Substitutions in a minibinder against a DUF4265 domain

The site on this target, a DUF4265 domain-containing protein from Hyphomicrobiales, posed a problem of mixed chemistry. Its strands exposed aliphatic and aromatic side chains, while arginines and lysines lay among them and on the neighbouring loops and helix. A binder had to cover the nonpolar surface and accommodate the charges beside it.

Target sequence: MRVRIDREREERRIPTGWFARASIPAYCISLTLHFSEEERYLIKHSGLGRYVFFRAPIPPDVTDPQRIKQMKAADHGLFFVRDLLGFTRKTLIGVWPDLIAADEADAYIRTKLEELAGQITRAGETTECAVVYEQ

Starting design, a helical minibinder of 87 residues: MEEFLRAMARFMRENGLNSRENRELLREMREIDRRYERARDRYLATEDREEERRLDREMDELFERFERKALYYFLQIKLPIMLRQAQ

Predicted starting complex, target first:
């Protein structure tokens, strides 16, 4: 499985009050996936097509269960599910308001991609799916 | 898309975001999701290469429409509320 992760920083204007707007950084992460024919076959026939990257990163120093629940409800991390075979087009998978959050999301996405490769490998008897990061 | 919509509905409910515009946004996004899921079911079932390519394009267009609305919601509705609550 070949993976391209694109990081972009954009300035976005958001409402801060009635007629007040502020410019904030938006740290965007986009994902492009390329599957071999064997990987595509396994995804289509094994039910893996609904793989989910969803979960906002929670800082490691947050251990209070109630605060963790509140942060999950606030969710400013990954915000979509699409069919995996559709990721052959560059897909925006999340927007974060600061670089630290975006870096944690990037690490989480890479973890989820390694997990997905493992699931594809287990779905195939003779197929070993490895993650190959591009550019 | 279903998980995003569930979280969006919860956030809107918890923050009293029940204007006509917000309800219409959520309704429109749910309709896009339904169309996407129907196209996806046909895409996975078809053996006709021409139909597969047509459905792939349809799914891509529906996803792009959903993505634009999701970005609007996040940047214009959710993020401003989250930033005020953090102060």
């Amino acid at each position: 499985m070949r993976v391209r992760i694109d990081r972009e920083r954009e300035e976005r204007r958001i409402p801060t009050g009635w007629f007040a707007r502020a410019s904030i950084p938006a740290y965007c992460i986009s994902l492009t996936l390329h599957f071999s024919e064997e990987e595509r076959y396994l995804i289509k026939h094994s039910g893996l097509g609904r793989y989910v990257f969803f979960r906002a990163p929670i800082p490691p120093d947050v251990t209070d269960p109630q605060r963790i629940k509140q942060m999950k409800a606030a969710d400013h991390g990954l915000f979509f599910v699409r069919d995996l075979l559709g990721f052959t087009r560059k897909t925006l998978i999340g927007v974060w308001p600061d670089l630290i959050a975006a870096d944690e999301a990037d690490a989480y996405i890479r973890t989820k991609l390694e997990e997905l490769a493992g699931q594809i490998t287990r779905a195939g008897e003779t197929t070993e799916c490895a993650v190959v990061y591009e550019q | 898309m279903e998980e995003f919509l569930r979280a969006m509905a919860r956030f809107m409910r918890e923050n009293g975001l029940n204007s006509r515009e917000n309800r219409e946004l959520l309704r429109e996004m749910r309709e896009i999701d339904r169309r996407y899921e129907r196209a996806r079911d046909r895409y996975l079932a078809t053996e006709d290469r021409e139909e597969e390519r047509r459905l792939d394009r349809e799914m891509d267009e529906l996803f792009e429409r959903f993505e634009r609305k999701a970005l609007y919601y996040f940047l214009q509705i959710k993020l401003p509320i989250m930033l005020r609550q953090a102060q």

Every structure and every verdict on binding here came from computation, and none was measured. Each variant was made from, and compared with, the working design, meaning the best one up to that point. Target residues are always labelled as such, and all others belong to the binder.

Variant 1. L44→Y/Q76→E changed a leucine in helix 2 that lay against target K44, and a glutamine in helix 3 that hydrogen-bonded to target R21 and the backbone of target R13. The pair was predicted to improve binding and became the working design. Y44 kept the lysine contact and formed hydrogen bonds to target D83 and the backbone of target G49. E76 met target P15 and made a salt bridge with target R21. Both the hydroxyl and the new charge plausibly suited their partners, but their contributions could not be separated.

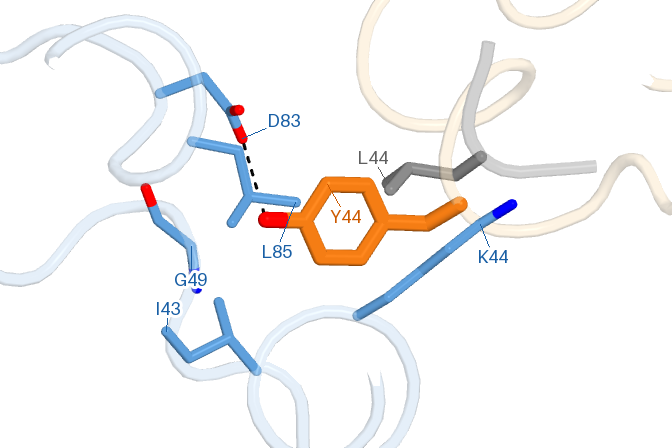
L44→Y near target K44, G49 and D83, with the old side chain gray, the new one orange and target residues blue. Dashes in these pictures mark polar contacts in a single prediction; some don't hold up in repeat predictions, and the text doesn't count them.

Variant 2. F63→I replaced a helix 3 ring that rested on target F80, V81, R82 and T91. By the model, this variant was far less likely to bind. Isoleucine reached only target R82, and the contacts of L71 with target L92 and of K78 with target H76 disappeared. The shorter, branched side chain probably could not span the patch that the ring had covered.

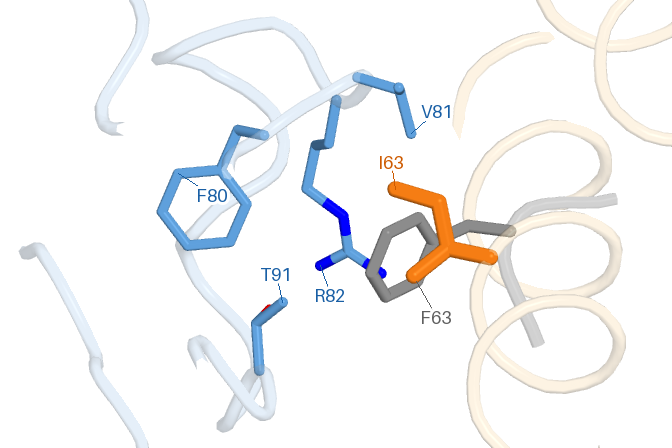
F63→I beside target F80, V81, R82 and T91.

Variant 3. E52→M removed a helix 3 carboxylate that was salt-bridged to target R40 and K44. Predicted binding was about the same, and the substitution was not kept. Methionine lay along target K44, while E47 took up a salt bridge to that lysine, which may have offset the loss.

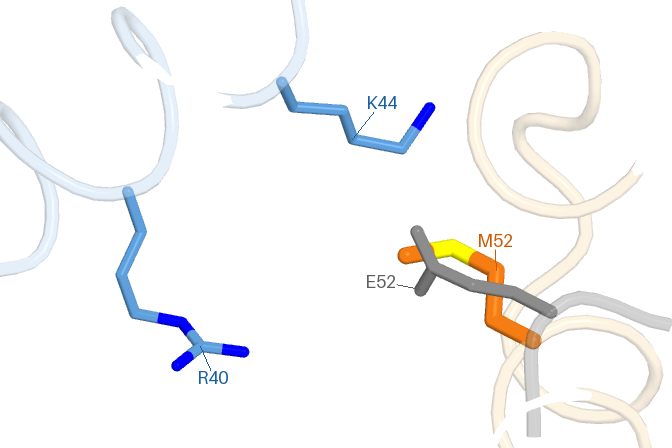
E52→M with target R40 and K44.

Variant 4. P80→M exchanged a proline late in helix 3 that sat against target I14 and P15. It was predicted to impair binding severely. M80 retained only target I14, L79 lost its own contact with that residue, and the E76 salt bridge moved from target R21 to target R12. Proline often bends a helix, and here it may have shaped the segment to fit the target strand.

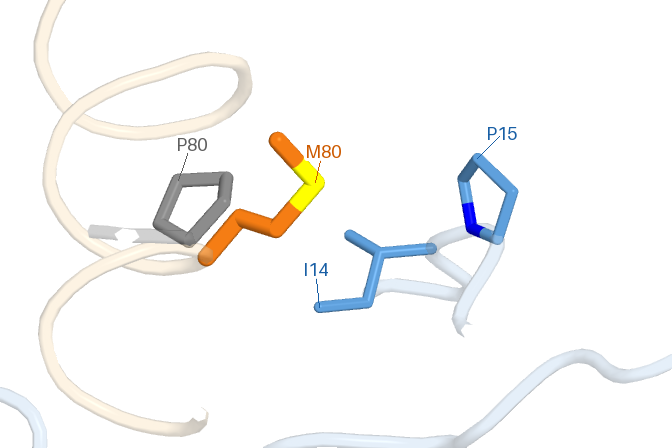
P80→M next to target I14 and P15.

Variant 5. F63→R put a long cation in place of the ring covering target F80, V81, R82 and T91. The model made binding much less likely and could not place the binder with confidence. With no reliable contacts to examine, lost ring packing and repulsion from target R82 remained only plausible explanations.

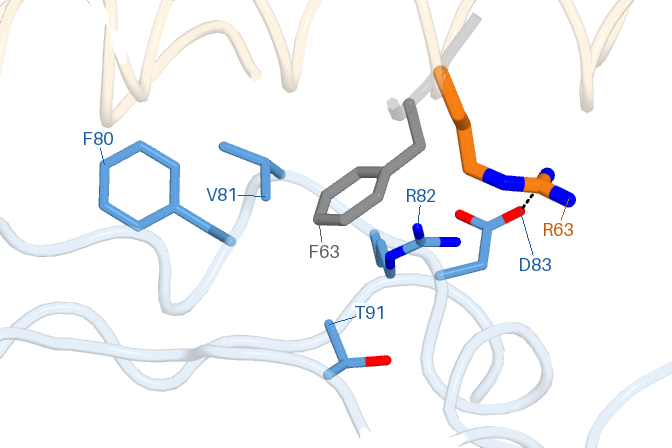
F63→R with target F80, V81, R82, D83 and T91.

Variant 6. E2→I/F63→Y altered a helix 1 glutamate that had no consistent partner, along with the phenylalanine on target F80, V81, R82 and T91. The prediction hardly moved, and neither substitution was carried forward. I2 found no regular contact either, while Y63 held target V81, R82 and T91. Set beside isoleucine and arginine, tyrosine suggested that this position mainly needed an aromatic ring.

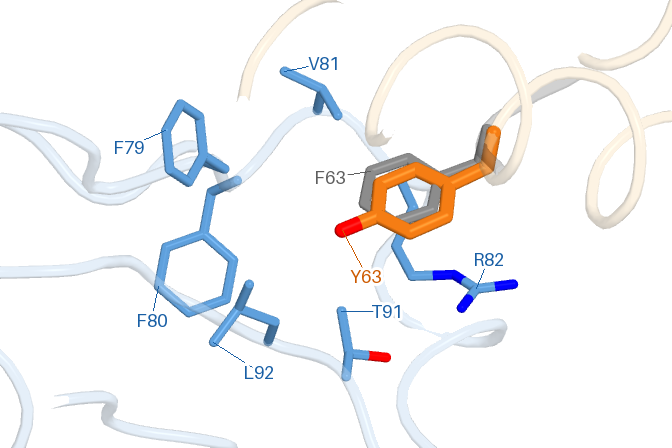
F63→Y among target F80, V81, R82 and T91.

Variant 7. Y44→L/F74→Y reverted the tyrosine hydrogen-bonded to target G49 and D83, and added a hydroxyl to a helix 3 ring touching target V95. Modelled binding stayed level, so the working design stood. L44 only grazed target K44, whereas Y74 spread over target H76, G77, L78 and V95 and hydrogen-bonded to the backbone of target H76. Either a gain at one position balanced a loss at the other, or neither mattered much.

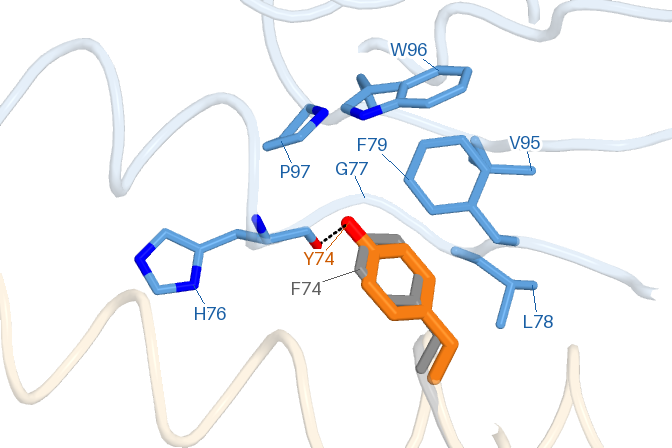
F74→Y alongside target H76, G77, L78 and V95.

Variant 8. Y43→D/E67→W replaced a helix 2 tyrosine that hydrogen-bonded to target R40 and touched target L85, and a helix 3 glutamate lying on target F80. A large impairment of binding was predicted, and no dependable arrangement of the complex emerged. Aspartate may have been too short to stand in for the ring, or tryptophan too bulky for its site, but neither was tested alone.

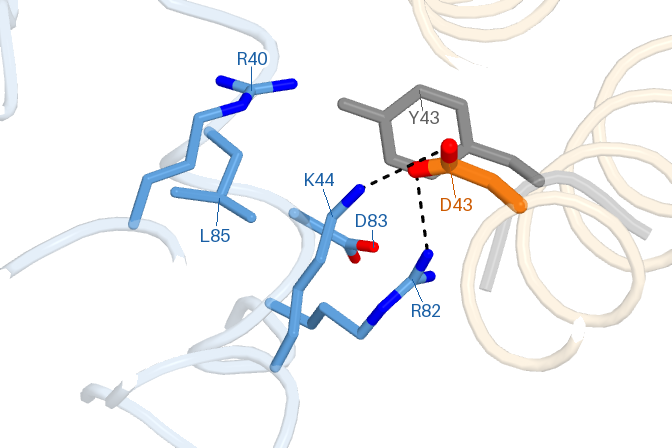
Y43→D with target R40, K44, D83 and L85.

Variant 9. K78→Y changed a helix 3 lysine that leaned on target H76 and hydrogen-bonded to its backbone. The variant was about as likely to bind, by the model, and was set aside. Tyrosine bonded to the backbone of target D75 instead, apparently an even trade.

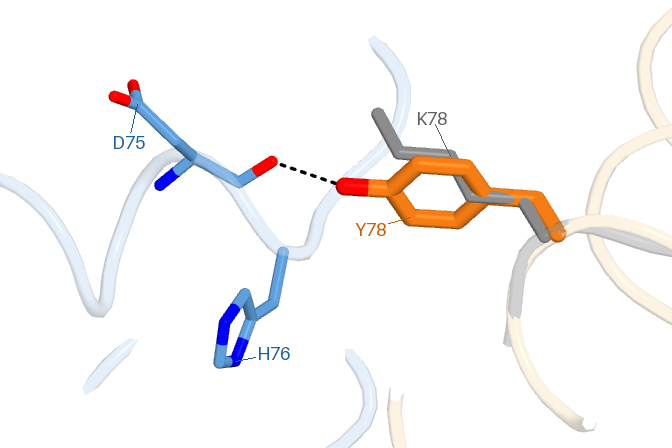
K78→Y near target D75 and H76.

Variant 10. L83→M lengthened a side chain that touched target I24 from near the end of helix 3. Predicted binding was essentially unchanged, and leucine stayed. Methionine reached target I14 as well as target I24, so extra contact from this position seemed to be worth little.

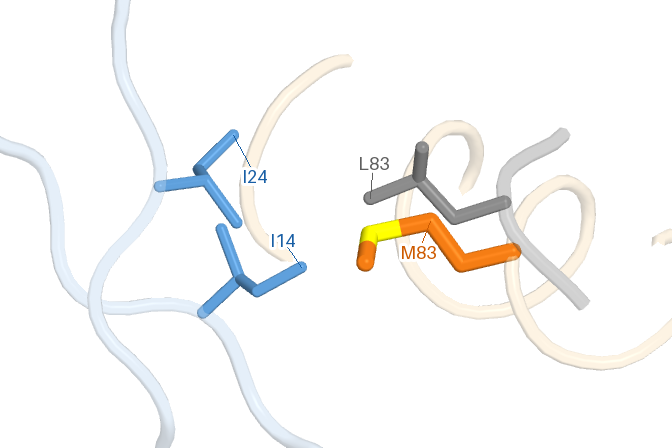
L83→M beside target I14 and I24.

Variant 11. M82→Y introduced a ring where a helix 3 methionine had only brushed target H76. It made no appreciable difference to computed binding and was not adopted. Y82 settled against target A73 and K78 gained a hydrogen bond to target H76, while Y44 lost its bond to the backbone of target G49. These shifts were probably minor or cancelled out.

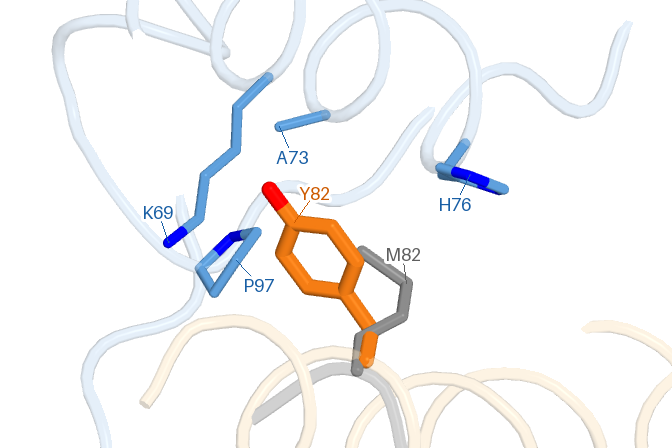
M82→Y with target K69, A73, H76 and P97.

Variant 12. A7→D placed an acid in helix 1, where alanine made marginal contact with target R55. Binding was predicted to be much the same, and alanine was retained. The aspartate formed no lasting contact with the target, a reminder that a nearby opposite charge does not guarantee a salt bridge.

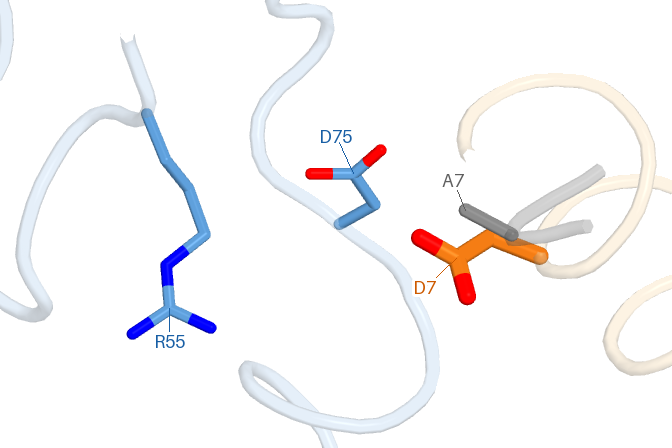
A7→D with target R55 and D75.

Variant 13. E67→R/F74→L reversed the charge lying on target F80 and removed the ring touching target V95. Together they made binding far less likely, by the model. R67 lay against target F79 and L92, and L74 also moved to target F79. Elsewhere M59 lost target D83 and D60 no longer lay against target R89, although D56 gained a salt bridge to target R82. The pattern suggested that helix 3 had shifted, without showing which substitution was responsible.

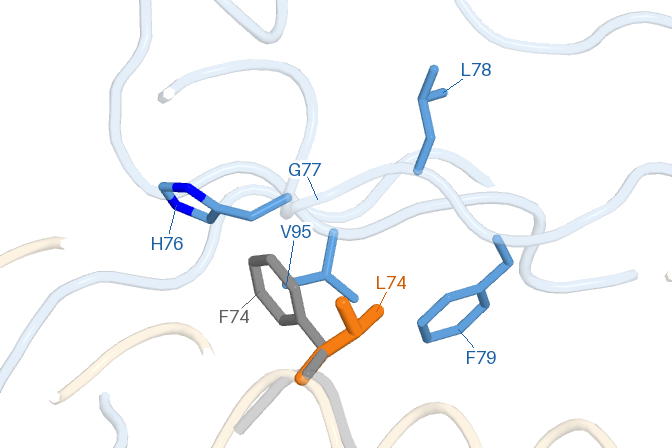
F74→L near target H76, L78, F79 and V95.

Variant 14. L79→A trimmed a helix 3 leucine nestled among target I14, I24 and P97. This was predicted to impair binding. Alanine kept only target I14, so the leucine's reach across this nonpolar cluster was probably what had been useful.

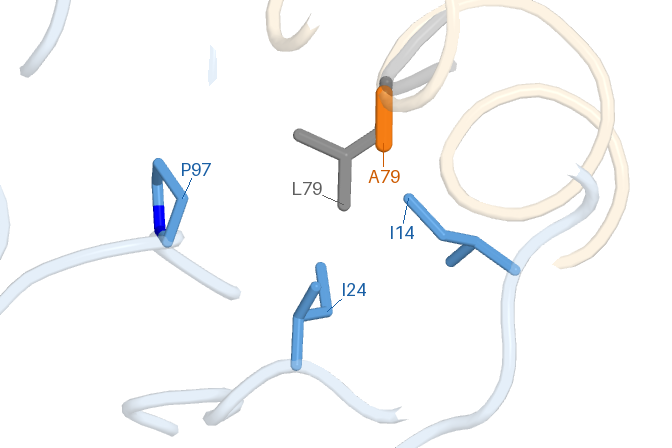
L79→A among target I14, I24 and P97.

Variant 15. L75→F enlarged a helix 3 side chain in contact with target R12 and I14. By the model, the variant was more likely to bind, and it became the working design. The ring kept both partners and extended to target A26 and V95, while F74 moved from target V95 to target H76. Phenylalanine probably filled the nonpolar space over these strands more completely than leucine had.

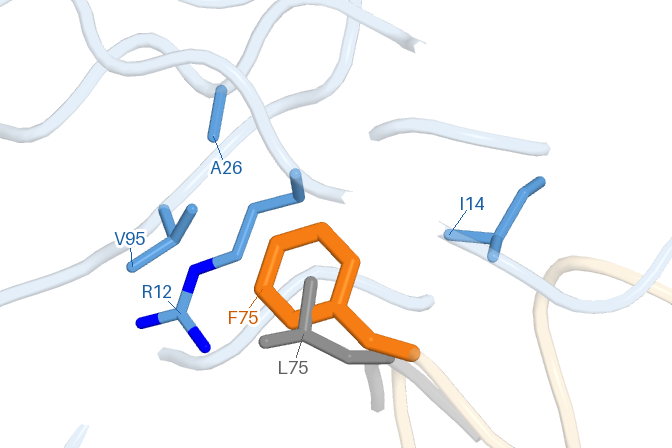
L75→F with target R12, I14, A26 and V95.

Variant 16. D33→N/F75→P changed a helix 2 aspartate with no regular partner, and the ring now seated on target R12, I14, A26 and V95. Predicted binding was greatly impaired, and the model gave no trustworthy placement of the binder. Proline was the likelier cause, since it removed the ring and could have distorted helix 3, although the pairing left that unproven.

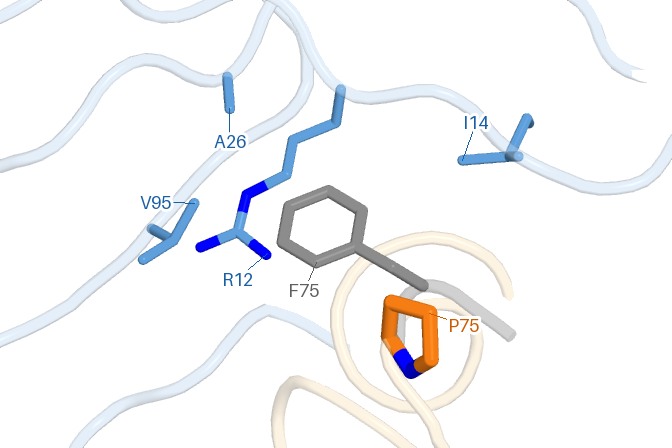
F75→P, laid onto the earlier design's pose, with target R12, I14, A26 and V95.

Variant 17. L83→A shortened a leucine that by now only skimmed target I14 and I24. The model showed no real change in binding, and the working design was left alone. Alanine had no persistent contact with the target. With methionine also neutral here, the position appeared to be peripheral.

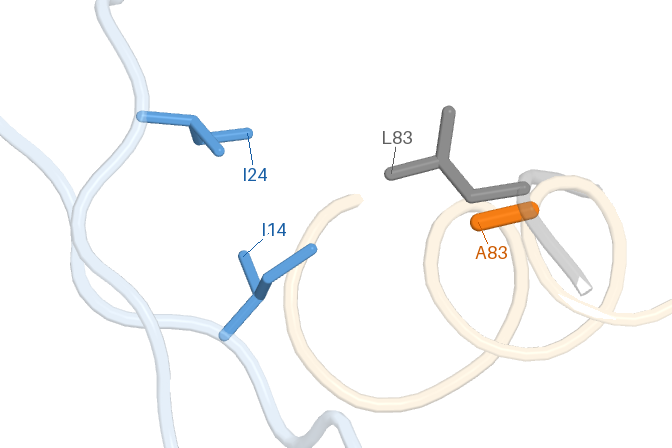
L83→A near target I14 and I24.

Variant 18. E67→Q swapped an acid for an amide in a side chain then lying on target F80 and L92. The substitution was predicted to improve binding and entered the working design. Q67 kept both contacts and added a hydrogen bond to the backbone of target L92. Elsewhere L71 moved from target L92 to target V95, and E47 gained a hydrogen bond to target H45. A neutral amide was probably easier to bury against nonpolar residues, and unlike a carboxylate it could donate hydrogen bonds as well as accept them.

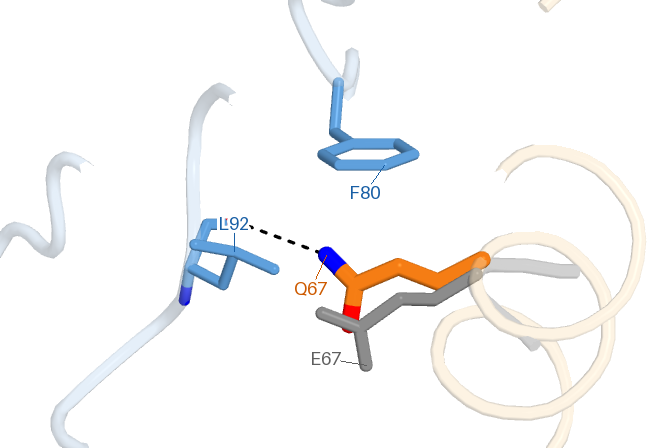
E67→Q beside target F80 and L92.

Variant 19. M82→L replaced a methionine that no longer had a consistent contact with the target. Predicted binding held steady, and the substitution was not kept. Leucine touched target A73, as tyrosine had, which again suggested that this contact offered little.

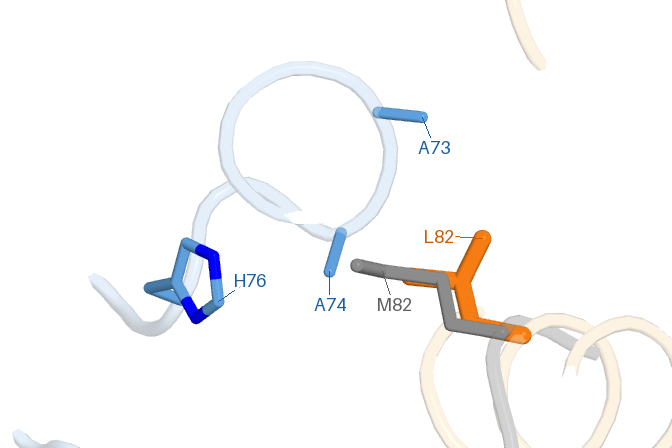
M82→L with target A73, A74 and H76.

The best design overall was variant 18, which carried L44→Y/E67→Q/L75→F/Q76→E. By the model it was far more likely to bind than the starting design, and its interface was predicted with confidence.

Final sequence: MEEFLRAMARFMRENGLNSRENRELLREMREIDRRYERARDRYYATEDREEERRLDREMDELFERFQRKALYYFFEIKLPIMLRQAQ

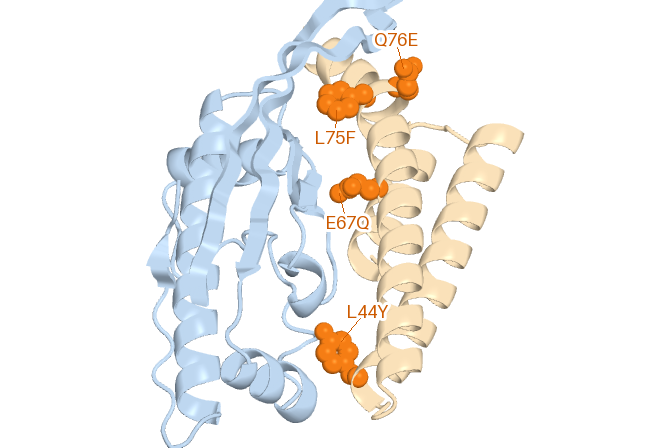
The whole final complex, with the target pale blue, the binder pale orange and the side chains that differ from the start shown as orange spheres.

The predictions favored a binder that laid a well-fitted, largely nonpolar face of helix 3 across the target's strands. That meant an aromatic ring at position 63 by target F80, R82 and T91, a phenylalanine at 75 reaching target I14, A26 and V95, and a leucine-sized side chain at 79 against target I14 and P97. Glutamine was preferred to glutamate at 67, beside target F80 and L92, and proline to methionine at 80.

Around this core, the favored design met the target's cations with acids: E76 paired with target R21, D60 with target R82 and R89, and D56 with target R89. From helix 2, Y36 and Y44 hydrogen-bonded to target D83, and Y43 to target R40. The individual worth of these polar contacts was not isolated, and the salt bridges of E52 could be given up at no predicted cost. Positions 2, 7, 78, 82 and 83 also tolerated the substitutions tried, even though some of them changed contacts.

The predictions argued against losing the ring at 63, shortening 79 or replacing P80 with methionine. On the weaker evidence of paired substitutions, they also disfavored proline at 75, tryptophan or arginine at 67, aspartate at 43 and leucine at 74.